Client: My target is pyridoxine/pyridoxamine 5'-phosphate oxidase from Nocardioides sp.: MGHLDLAALREEYARAGLDEADLAPDPIAMFDRWMGEAHDAIRHDANAMVLSTVGPDLAPSSRMLLLKGVAEDGFVFFTNTASLKGHELAANPRCSLLFPWHPLERQVRVDGVAAPLPRADVEAYFASRPRASQLGAWASHQSEVVSGRAELEAAYAAAEVRYPDQVPTPEEWGGYVVRPEVVEFWQGRTGRLHDRLRYRRTPGGWVTERLAP

The starting binder is a nanobody, numbered sequentially along its chain: QVQLVESGGGLVQAGGSLRLSCAASGRKSRFYARGWFRRAPGKEREFVATINWSEGNTFYTDSVKGRFTISRDHAKNTVSLQMNSLRPEDTAVYYCAATYLDFDPKNEKFFRYWGQGTRVTVSA

Backbone model:
């Protein structure tokens, strides 16, 4: 927050609010606008989100992930497909994403369906990552309980020796695109009822609705 | 708001060189990637080159490999494109672009910020 303190920034966005006339034609365009504003205002990890998944026992689980891409076909992230979230998505592709932009009094919630990215796209993305991140993916490849940090450091060191040049994509390292069905934009207001505007997918595109706070 | 401003375009004979520069104004944010796209007359905009801002990894379209070099300057908050051995088919408006997200840095649909463009004309 080099030029604005957090309180001043929060007040600025809360004063402006969110009206129906402010909405973009579709939720991806609207998300792009809000993501850009969040990135400009929030020092680190404005692309951090909570992914919620549901397993075969219908119990929900959640964890933080970084959004890696967004386009007309959806929201892109990468993860270990052998992890709990990977198994849950394989069993039930319905999921939600939550972007908690508290410094701006904002939230975005995405309800949708996850689908695997094509393997070629996953490998291309993996190859573009820094070497340390690539080796880290091999260190976490086991995705099982480890005895401690020393075991993780040893796995990293082993991967470093094994792959002195190019680091291949681990088989269980994968990517998903979440096709949005509902996208809700929440804007807090100073001393007023908060704005909740959502896009809901229809056969003809998107409809927008205001919700009670 | 971040604004991108290109400079360095112009008219040059085939075989010549130009250096494009793109300054980002506003808050100093770390973009994941910045780069250049171009639109030749009557054609769609196409990928030219991008660079990962922190790590320095570069990507080039095949037709410019070995001739163009993208570089970054953290202190000046600029990205530059050194264009050598220019050909008439390089004639285009060149756009600076940036993104906060790192998936598919060759695809313009993932870039949020765009400059107004700078014209490069390469005469035979």
């Amino acid at each position: 927050m080099g030029h604005l303190d957090l309180a001043a920034l929060r007040e600025e966005y809360a004063r402006a609010g969110l009206d129906e006339a402010d909405l973009a034609p579709d939720p991806i365009a609207m998300f792009d606008r809000w993501m850009g504003e969040a990135h400009d205002a929030i020092r680190h990890d404005a692309n951090a989100m909570v992914l919620s998944t549901v397993g075969p026992d219908l119990a929900p689980s959640s964890r933080m992930l970084l959004l890696k891409g967004v386009a007309e076909d959806g929201f892109v992230f990468f993860t270990n497909t052998a992890s709990l979230k990977g198994h849950e998505l394989a069993a039930n592709p319905r999921c939600s994403l939550l972007f908690p932009w508290h410094p701006l009094e904002r939230q975005v919630r995405v309800d949708g369906v996850a689908a695997p990215l094509p393997r070629a796209d996953v490998e291309a993305y993996f190859a573009s990552r820094p070497r340390a991140s690539q080796l880290g993916a091999w260190a976490s490849h086991q995705s099982e309980v480890v005895s401690g940090r020393a075991e993780l450091e040893a796995a990293y060191a082993a991967a470093e020796v094994r792959y002195p040049d190019q680091v291949p994509t681990p088989e269980e390292w994968g990517g998903y695109v979440v096709r949005p069905e509902v996208v809700e934009f929440w804007q807090g207001r100073t001393g007023r009822l908060h704005d909740r505007l959502r896009y809901r997918r229809t056969p003809g595109g998107w409809v927008t609705e205001r919700l009670a706070p | 708001q971040v604004q991108l401003v290109e400079s360095g375009g112009g008219l040059v004979q085939a075989g010549g060189s130009l250096r494009l520069s793109c300054a980002a104004s506003g808050r100093k944010s770390r973009f994941y990637a910045r780069g250049w796209f171009r639109r030749a007359p009557g054609k769609e905009r196409e990928f030219v080159a991008t660079i990962n801002w922190s790590e320095g990894n570069t990507f080039y379209t095949d037709s410019v490999k070995g001739r163009f070099t993208i570089s970054r300057d953290h202190a000046k908050n600029t990205v530059s494109l050194q264009m050598n051995s220019l050909r008439p088919e390089d004639t285009a408006v060149y756009y600076c672009a940036a993104t906060y997200l790192d998936f598919d840095p060759k695809n313009e649909k993932f870039f949020r910020y765009w400059g107004q463009g700078t014209r490069v004309t390469v005469s035979a």

How does it sit?

Consultant: The structures and outcomes here are computed rather than measured, so real binding may differ. CDR3 supplies most of the interface. Its Tyr100 lies against the target's helical Gly36 and His39, while Leu101, Phe103 and Phe110 cover the target strand from Lys68 to Ala71. Binder Asp102 forms a salt bridge with that lysine. Each step builds on the reference, the best design so far.

Client: What do R27H in CDR1 and F103W in CDR3 do?

Consultant: The pair is predicted to be deleterious. Binder Arg27 only grazes target Asp40, but Phe103 nestles against target Val76, Phe78, Leu117 and Tyr125. Tryptophan may be too bulky there, though the variant has no reliable placement to confirm it.

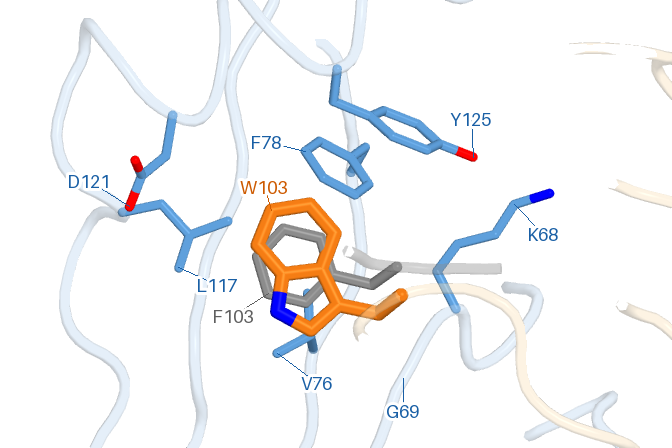
F103W, with the old side chain gray, the new one orange, and target residues including Val76, Phe78 and Tyr125 blue. The close-ups each come from a single predicted structure, whose polar contacts are dashed; the text goes by what most predictions agree on, which may be fewer bonds.

Client: And E55Y with N57Q, in CDR2?

Consultant: That scores below the reference. Binder Glu55 and Asn57 merely brush target Pro130 and Ser128, respectively, and the variant's position is uncertain, so the contacts offer no explanation.

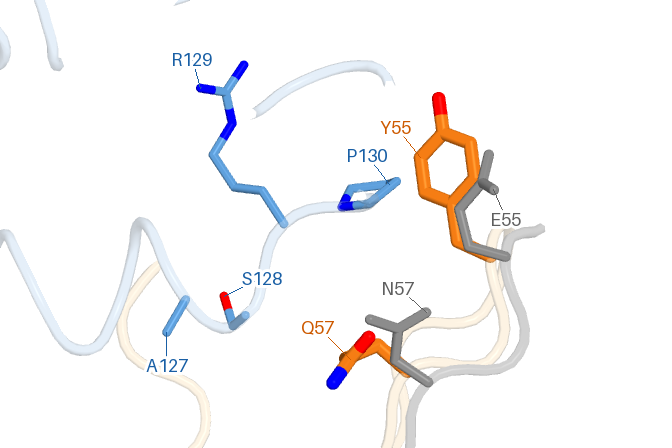
E55Y and N57Q beside target Ser128, Arg129 and Pro130.

Client: What about R27L with F110V?

Consultant: They are expected to hurt. Binder Phe110 lies across target Gly69, Val70 and Ala71, a surface valine may be too small to cover. Arg27 changes too, however, and no dependable pose emerges.

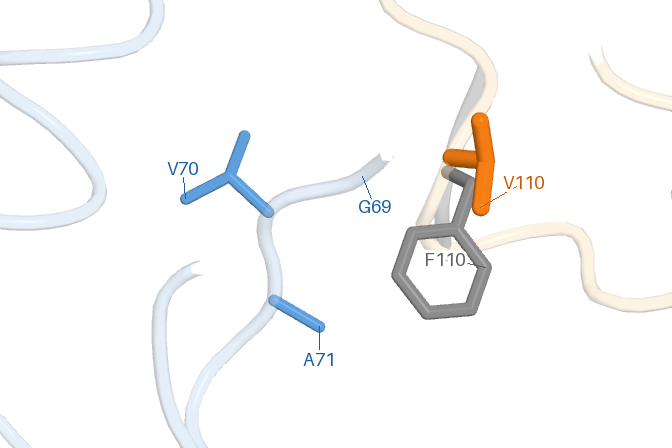
F110V overlaid on the earlier pose, by target Gly69, Val70 and Ala71.

Client: Y100D with F103K?

Consultant: This is computed to be strongly unfavorable, with no clear docking. Two binder rings give way to charges, which are probably costly to bury against target Gly36 or Val76 and Phe78.

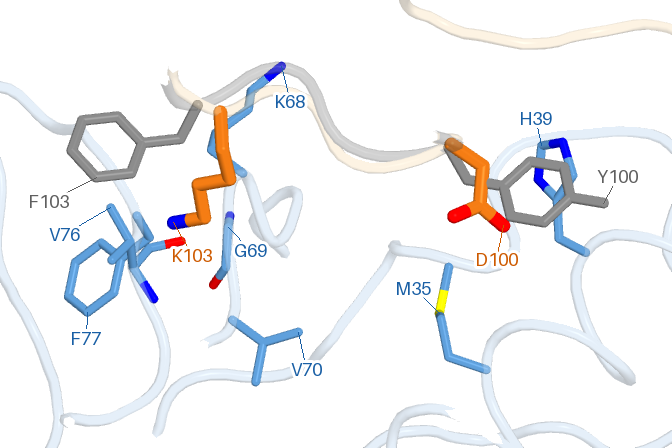
Y100D and F103K overlaid on the earlier pose, near target His39, Lys68 and Val76.

Client: F110L with R112S, both in CDR3?

Consultant: The variant is predicted to bind more weakly. It gives up the ring on the target strand and the arginine resting against target Asp32. Either loss could matter, and its placement is unresolved.

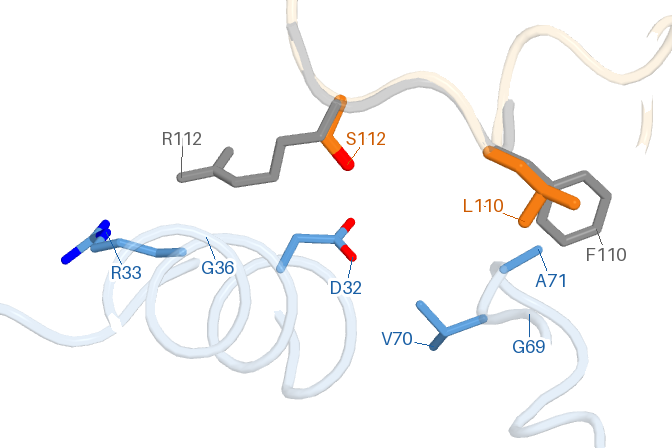
F110L and R112S overlaid on the earlier pose, near target Asp32, Gly69 and Ala71.

Client: How about F59Q in CDR2 and Y113R in CDR3?

Consultant: Together they score below the reference. Binder Phe59 leans on target Ser128, and Tyr113 skims target Gly36. Losing aromatic surface may cost something, but there is no trustworthy pose to check.

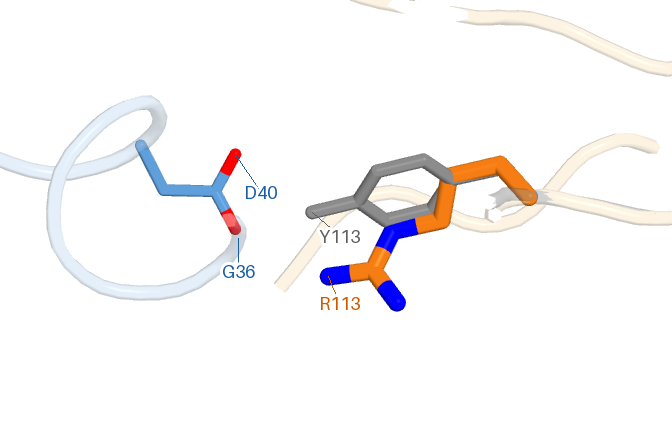
Y113R overlaid on the earlier pose, by target Gly36 and Asp40.

Client: N57Y with F110Y?

Consultant: This step is predicted to be beneficial and becomes the reference. Binder Tyr57 settles against target Pro130, whereas asparagine hardly reached the surface. Tyr110 keeps the phenylalanine's contacts and adds target Val76. Both plausibly bury more nonpolar surface, so neither takes sole credit.

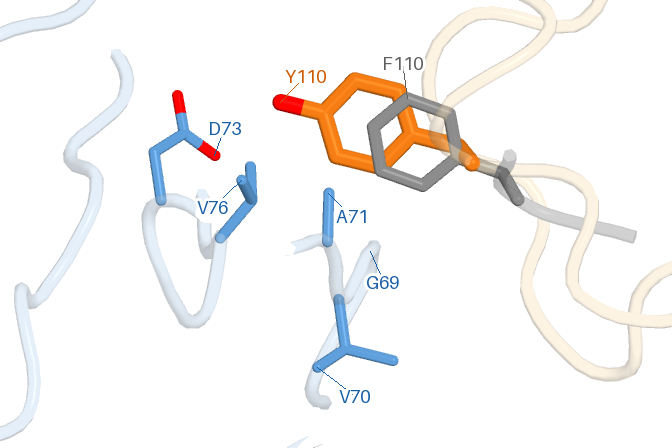
F110Y among target Gly69, Val70, Ala71 and Val76.

Client: K28N in CDR1 with F103I?

Consultant: The pair scores above the reference and is carried forward. Binder Lys28 only skimmed target Asp40, while Asn28 fits against target Gly36, Glu37 and Asp40. Binder Arg27 also gains a salt bridge to target Glu12. Ile103 retains target Val76 and Phe78 but loses Leu117, Tyr125 and a backbone hydrogen bond to Lys68. Better CDR1 seating may outweigh those losses.

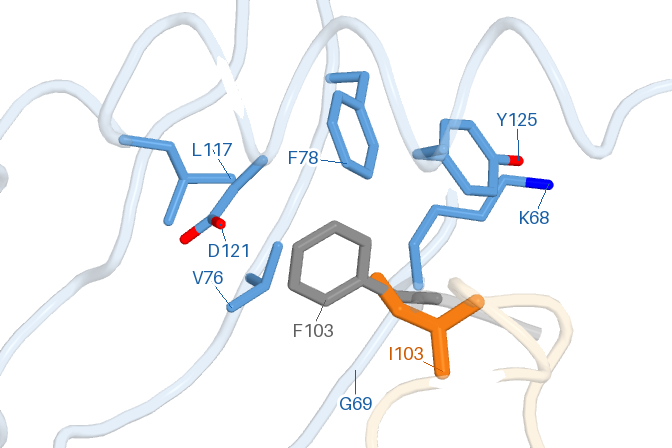
F103I near target Lys68, Val76, Phe78 and Tyr125.

Client: What happens with N28G and D104P?

Consultant: They are computed to be unfavorable. Binder Gly28 scarcely meets the helix that asparagine covered. Pro104 gains contact with target Tyr125, but binder Phe59 leaves target Ser128. Lost packing or proline's backbone constraint could be responsible.

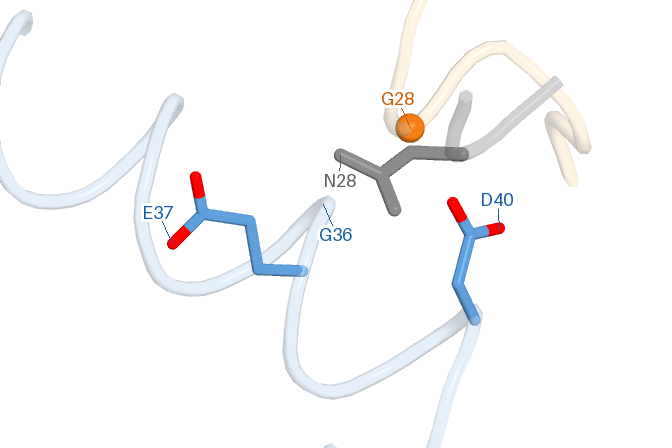
N28G beside target Gly36, Glu37 and Asp40.

Client: F59Q with L101Q?

Consultant: That is expected to hurt badly. Binder Leu101 fills a site lined by target Met35, Asn47 and Leu67 through Val70. Glutamine keeps only Gly69 and Val70 there, with a hydrogen bond to the latter's backbone, while binder Gln59 loosens from target Ser128. One polar bond probably cannot repay the lost packing.

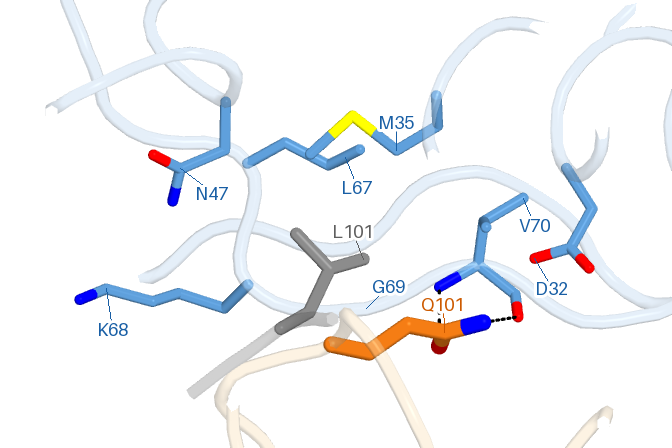
L101Q among target Met35, Asn47, Leu67 and Val70.

Client: Y100Q with Y110M?

Consultant: Much weaker binding is predicted, and the pose is uncertain. The binder's tyrosines cover target Gly36 and Gly69, respectively. Glycine leaves backbone exposed, which likely suits flat rings better than flexible chains.

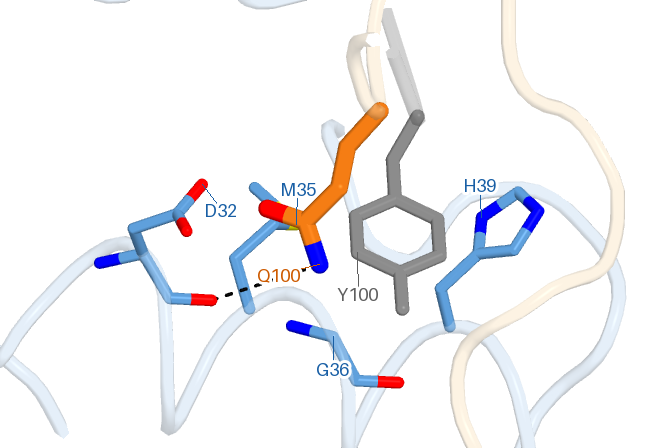
Y100Q beside target Met35, Gly36 and His39.

Client: And Y57V with D102E?

Consultant: This is predicted to be neutral, so the reference stays. Binder Glu102 preserves the salt bridge to target Lys68, suggesting that either acid serves. Val57 loses target Pro130, so that contact may be dispensable.

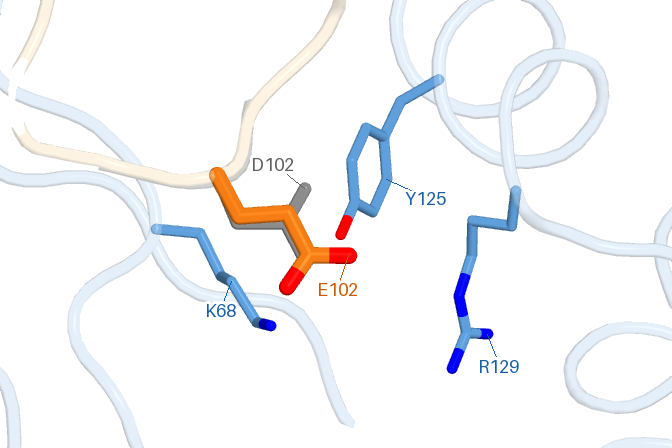
D102E near target Lys68, Tyr125 and Arg129.

Client: S29G with R112Q?

Consultant: It scores far below the reference. Binder position 29 grazes target Asp40 either way. Arg112, however, now pairs with target Asp32 and Glu72, and uncharged glutamine loses both salt bridges. That is a likely cause, though glycine may also loosen CDR1, since Arg27 loses target Glu12.

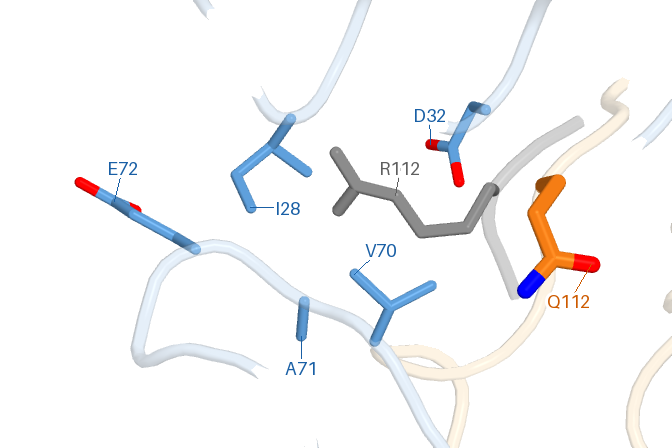
R112Q near target Asp32, Val70 and Glu72.

Client: What about N28G with R30N?

Consultant: It scores about level and is not kept. Binder Gly28 trades packing for a backbone hydrogen bond to target Asp40. Asn30 keeps its backbone bond to target His39 and removes a positive charge near target Arg43. That relief may offset the lost packing, or glycine may simply be tolerated.

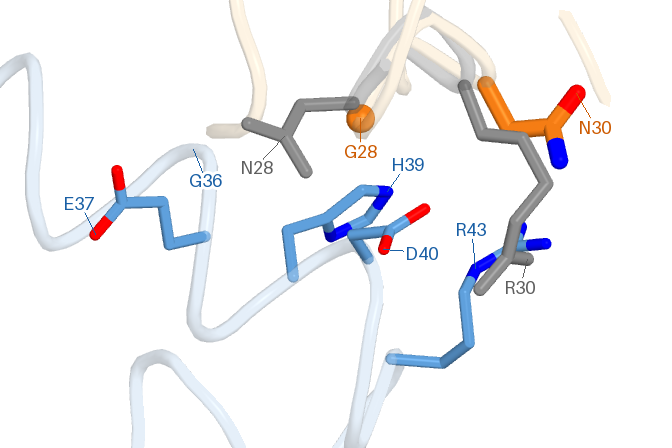
N28G and R30N by target His39, Asp40 and Arg43.

Client: Y32L with A33T, in CDR1?

Consultant: This variant is predicted to bind much more tightly and becomes the reference. Direct contacts do not explain it: before and after, binder position 32 just brushes target His39, and position 33 makes no lasting contact. Elsewhere, binder Ile103 gains a backbone hydrogen bond to target Arg129 and leaves target Lys68 and Gly69, so the substitutions may reposition CDR3 indirectly.

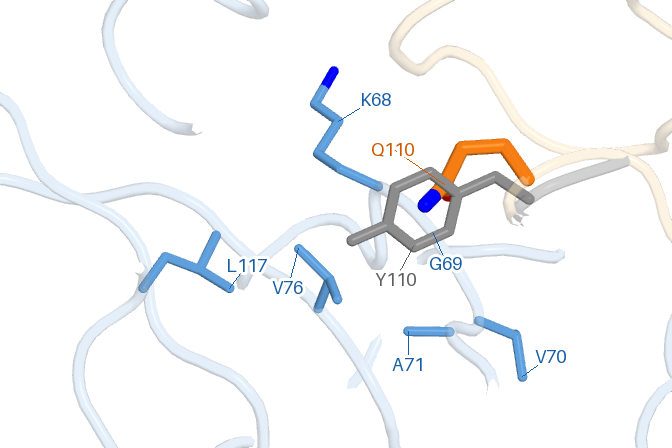
Y110Q near target Gly69, Ala71 and Val76.

Client: One substitution pair belongs just before that step, on the reference that still has Tyr32 and Ala33. How do R27N and Y110Q fare there?

Consultant: They are predicted to be strongly deleterious, with no reliable placement. The binder gives up both the charge that pairs with target Glu12 and the ring over target Gly69, Ala71 and Val76, and either loss could contribute. Neither substitution is kept, so Y32L and A33T are made with Arg27 and Tyr110 intact.

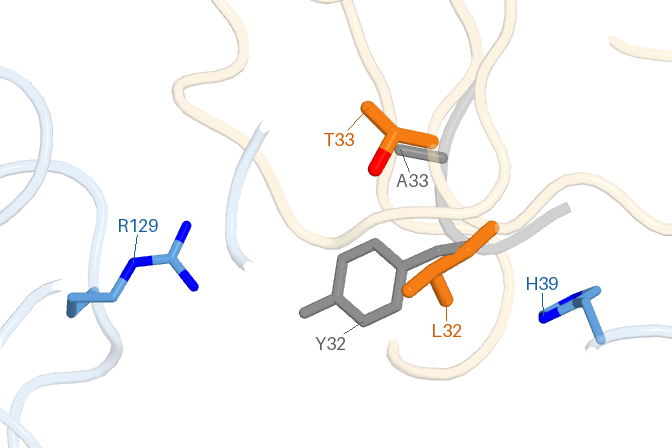
Y32L and A33T with target His39 and Arg129.

Client: With Leu32 and Thr33 in place, what do R27V and R30N do?

Consultant: They are computed to be highly unfavorable. Binder Val27 cannot keep the salt bridge to target Glu12. Asn30 retains its backbone bond to target His39 but loses arginine's contact with target Met1. Since R30N was part of a neutral pair earlier, the lost bridge is the likelier cause, though the reference has changed since.

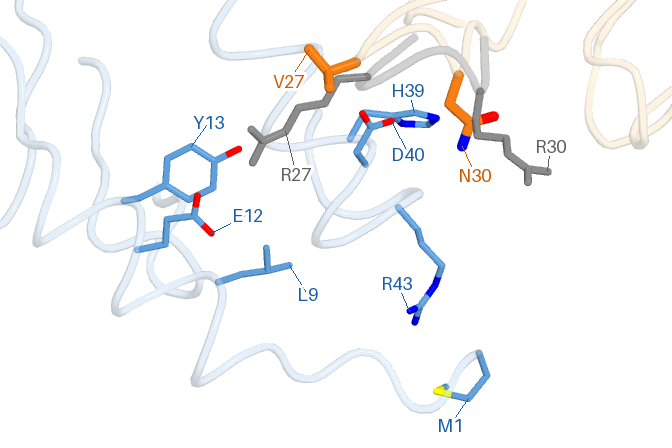
R27V and R30N near target Met1, Glu12 and His39.

Client: Which design is best overall?

Consultant: The one carrying K28N, Y32L, A33T, N57Y, F103I and F110Y, which scores far above the start and has a confidently predicted interface: QVQLVESGGGLVQAGGSLRLSCAASGRNSRFLTRGWFRRAPGKEREFVATINWSEGYTFYTDSVKGRFTISRDHAKNTVSLQMNSLRPEDTAVYYCAATYLDIDPKNEKYFRYWGQGTRVTVSA

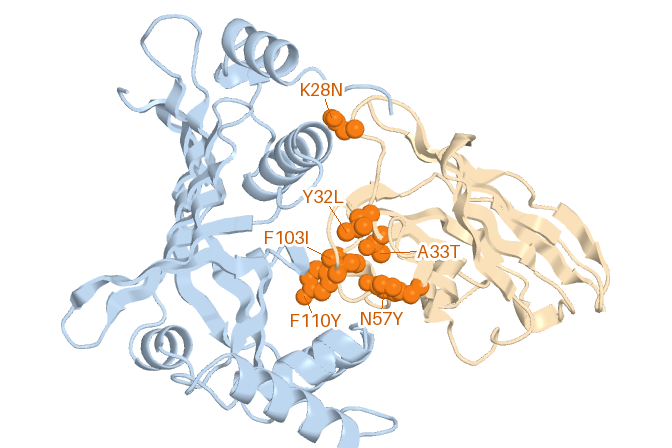
The final complex, with the target pale blue, the binder pale orange and the substituted side chains as orange spheres.

Client: So what does this target want?

Consultant: The predictions favor a nonpolar CDR3 core: an aromatic ring at binder position 100 over target Gly36 and His39, leucine at 101 against target Met35 and Leu67, and an aromatic at 110 over target Gly69, Ala71 and Val76. Around it they favor complementary charges, with Arg27 facing target Glu12, an acid at 102 facing target Lys68, and Arg112 facing target Asp32 and Glu72. Binder Leu32 with Thr33 is favored too, as is Asn28 with Ile103.

The substitutions all come in pairs, so individual preferences remain inferences. Still, the predictions argue against putting charges or glutamine into the nonpolar core, replacing the rings at 100 and 110 with nonaromatic side chains, or removing the arginines that form salt bridges.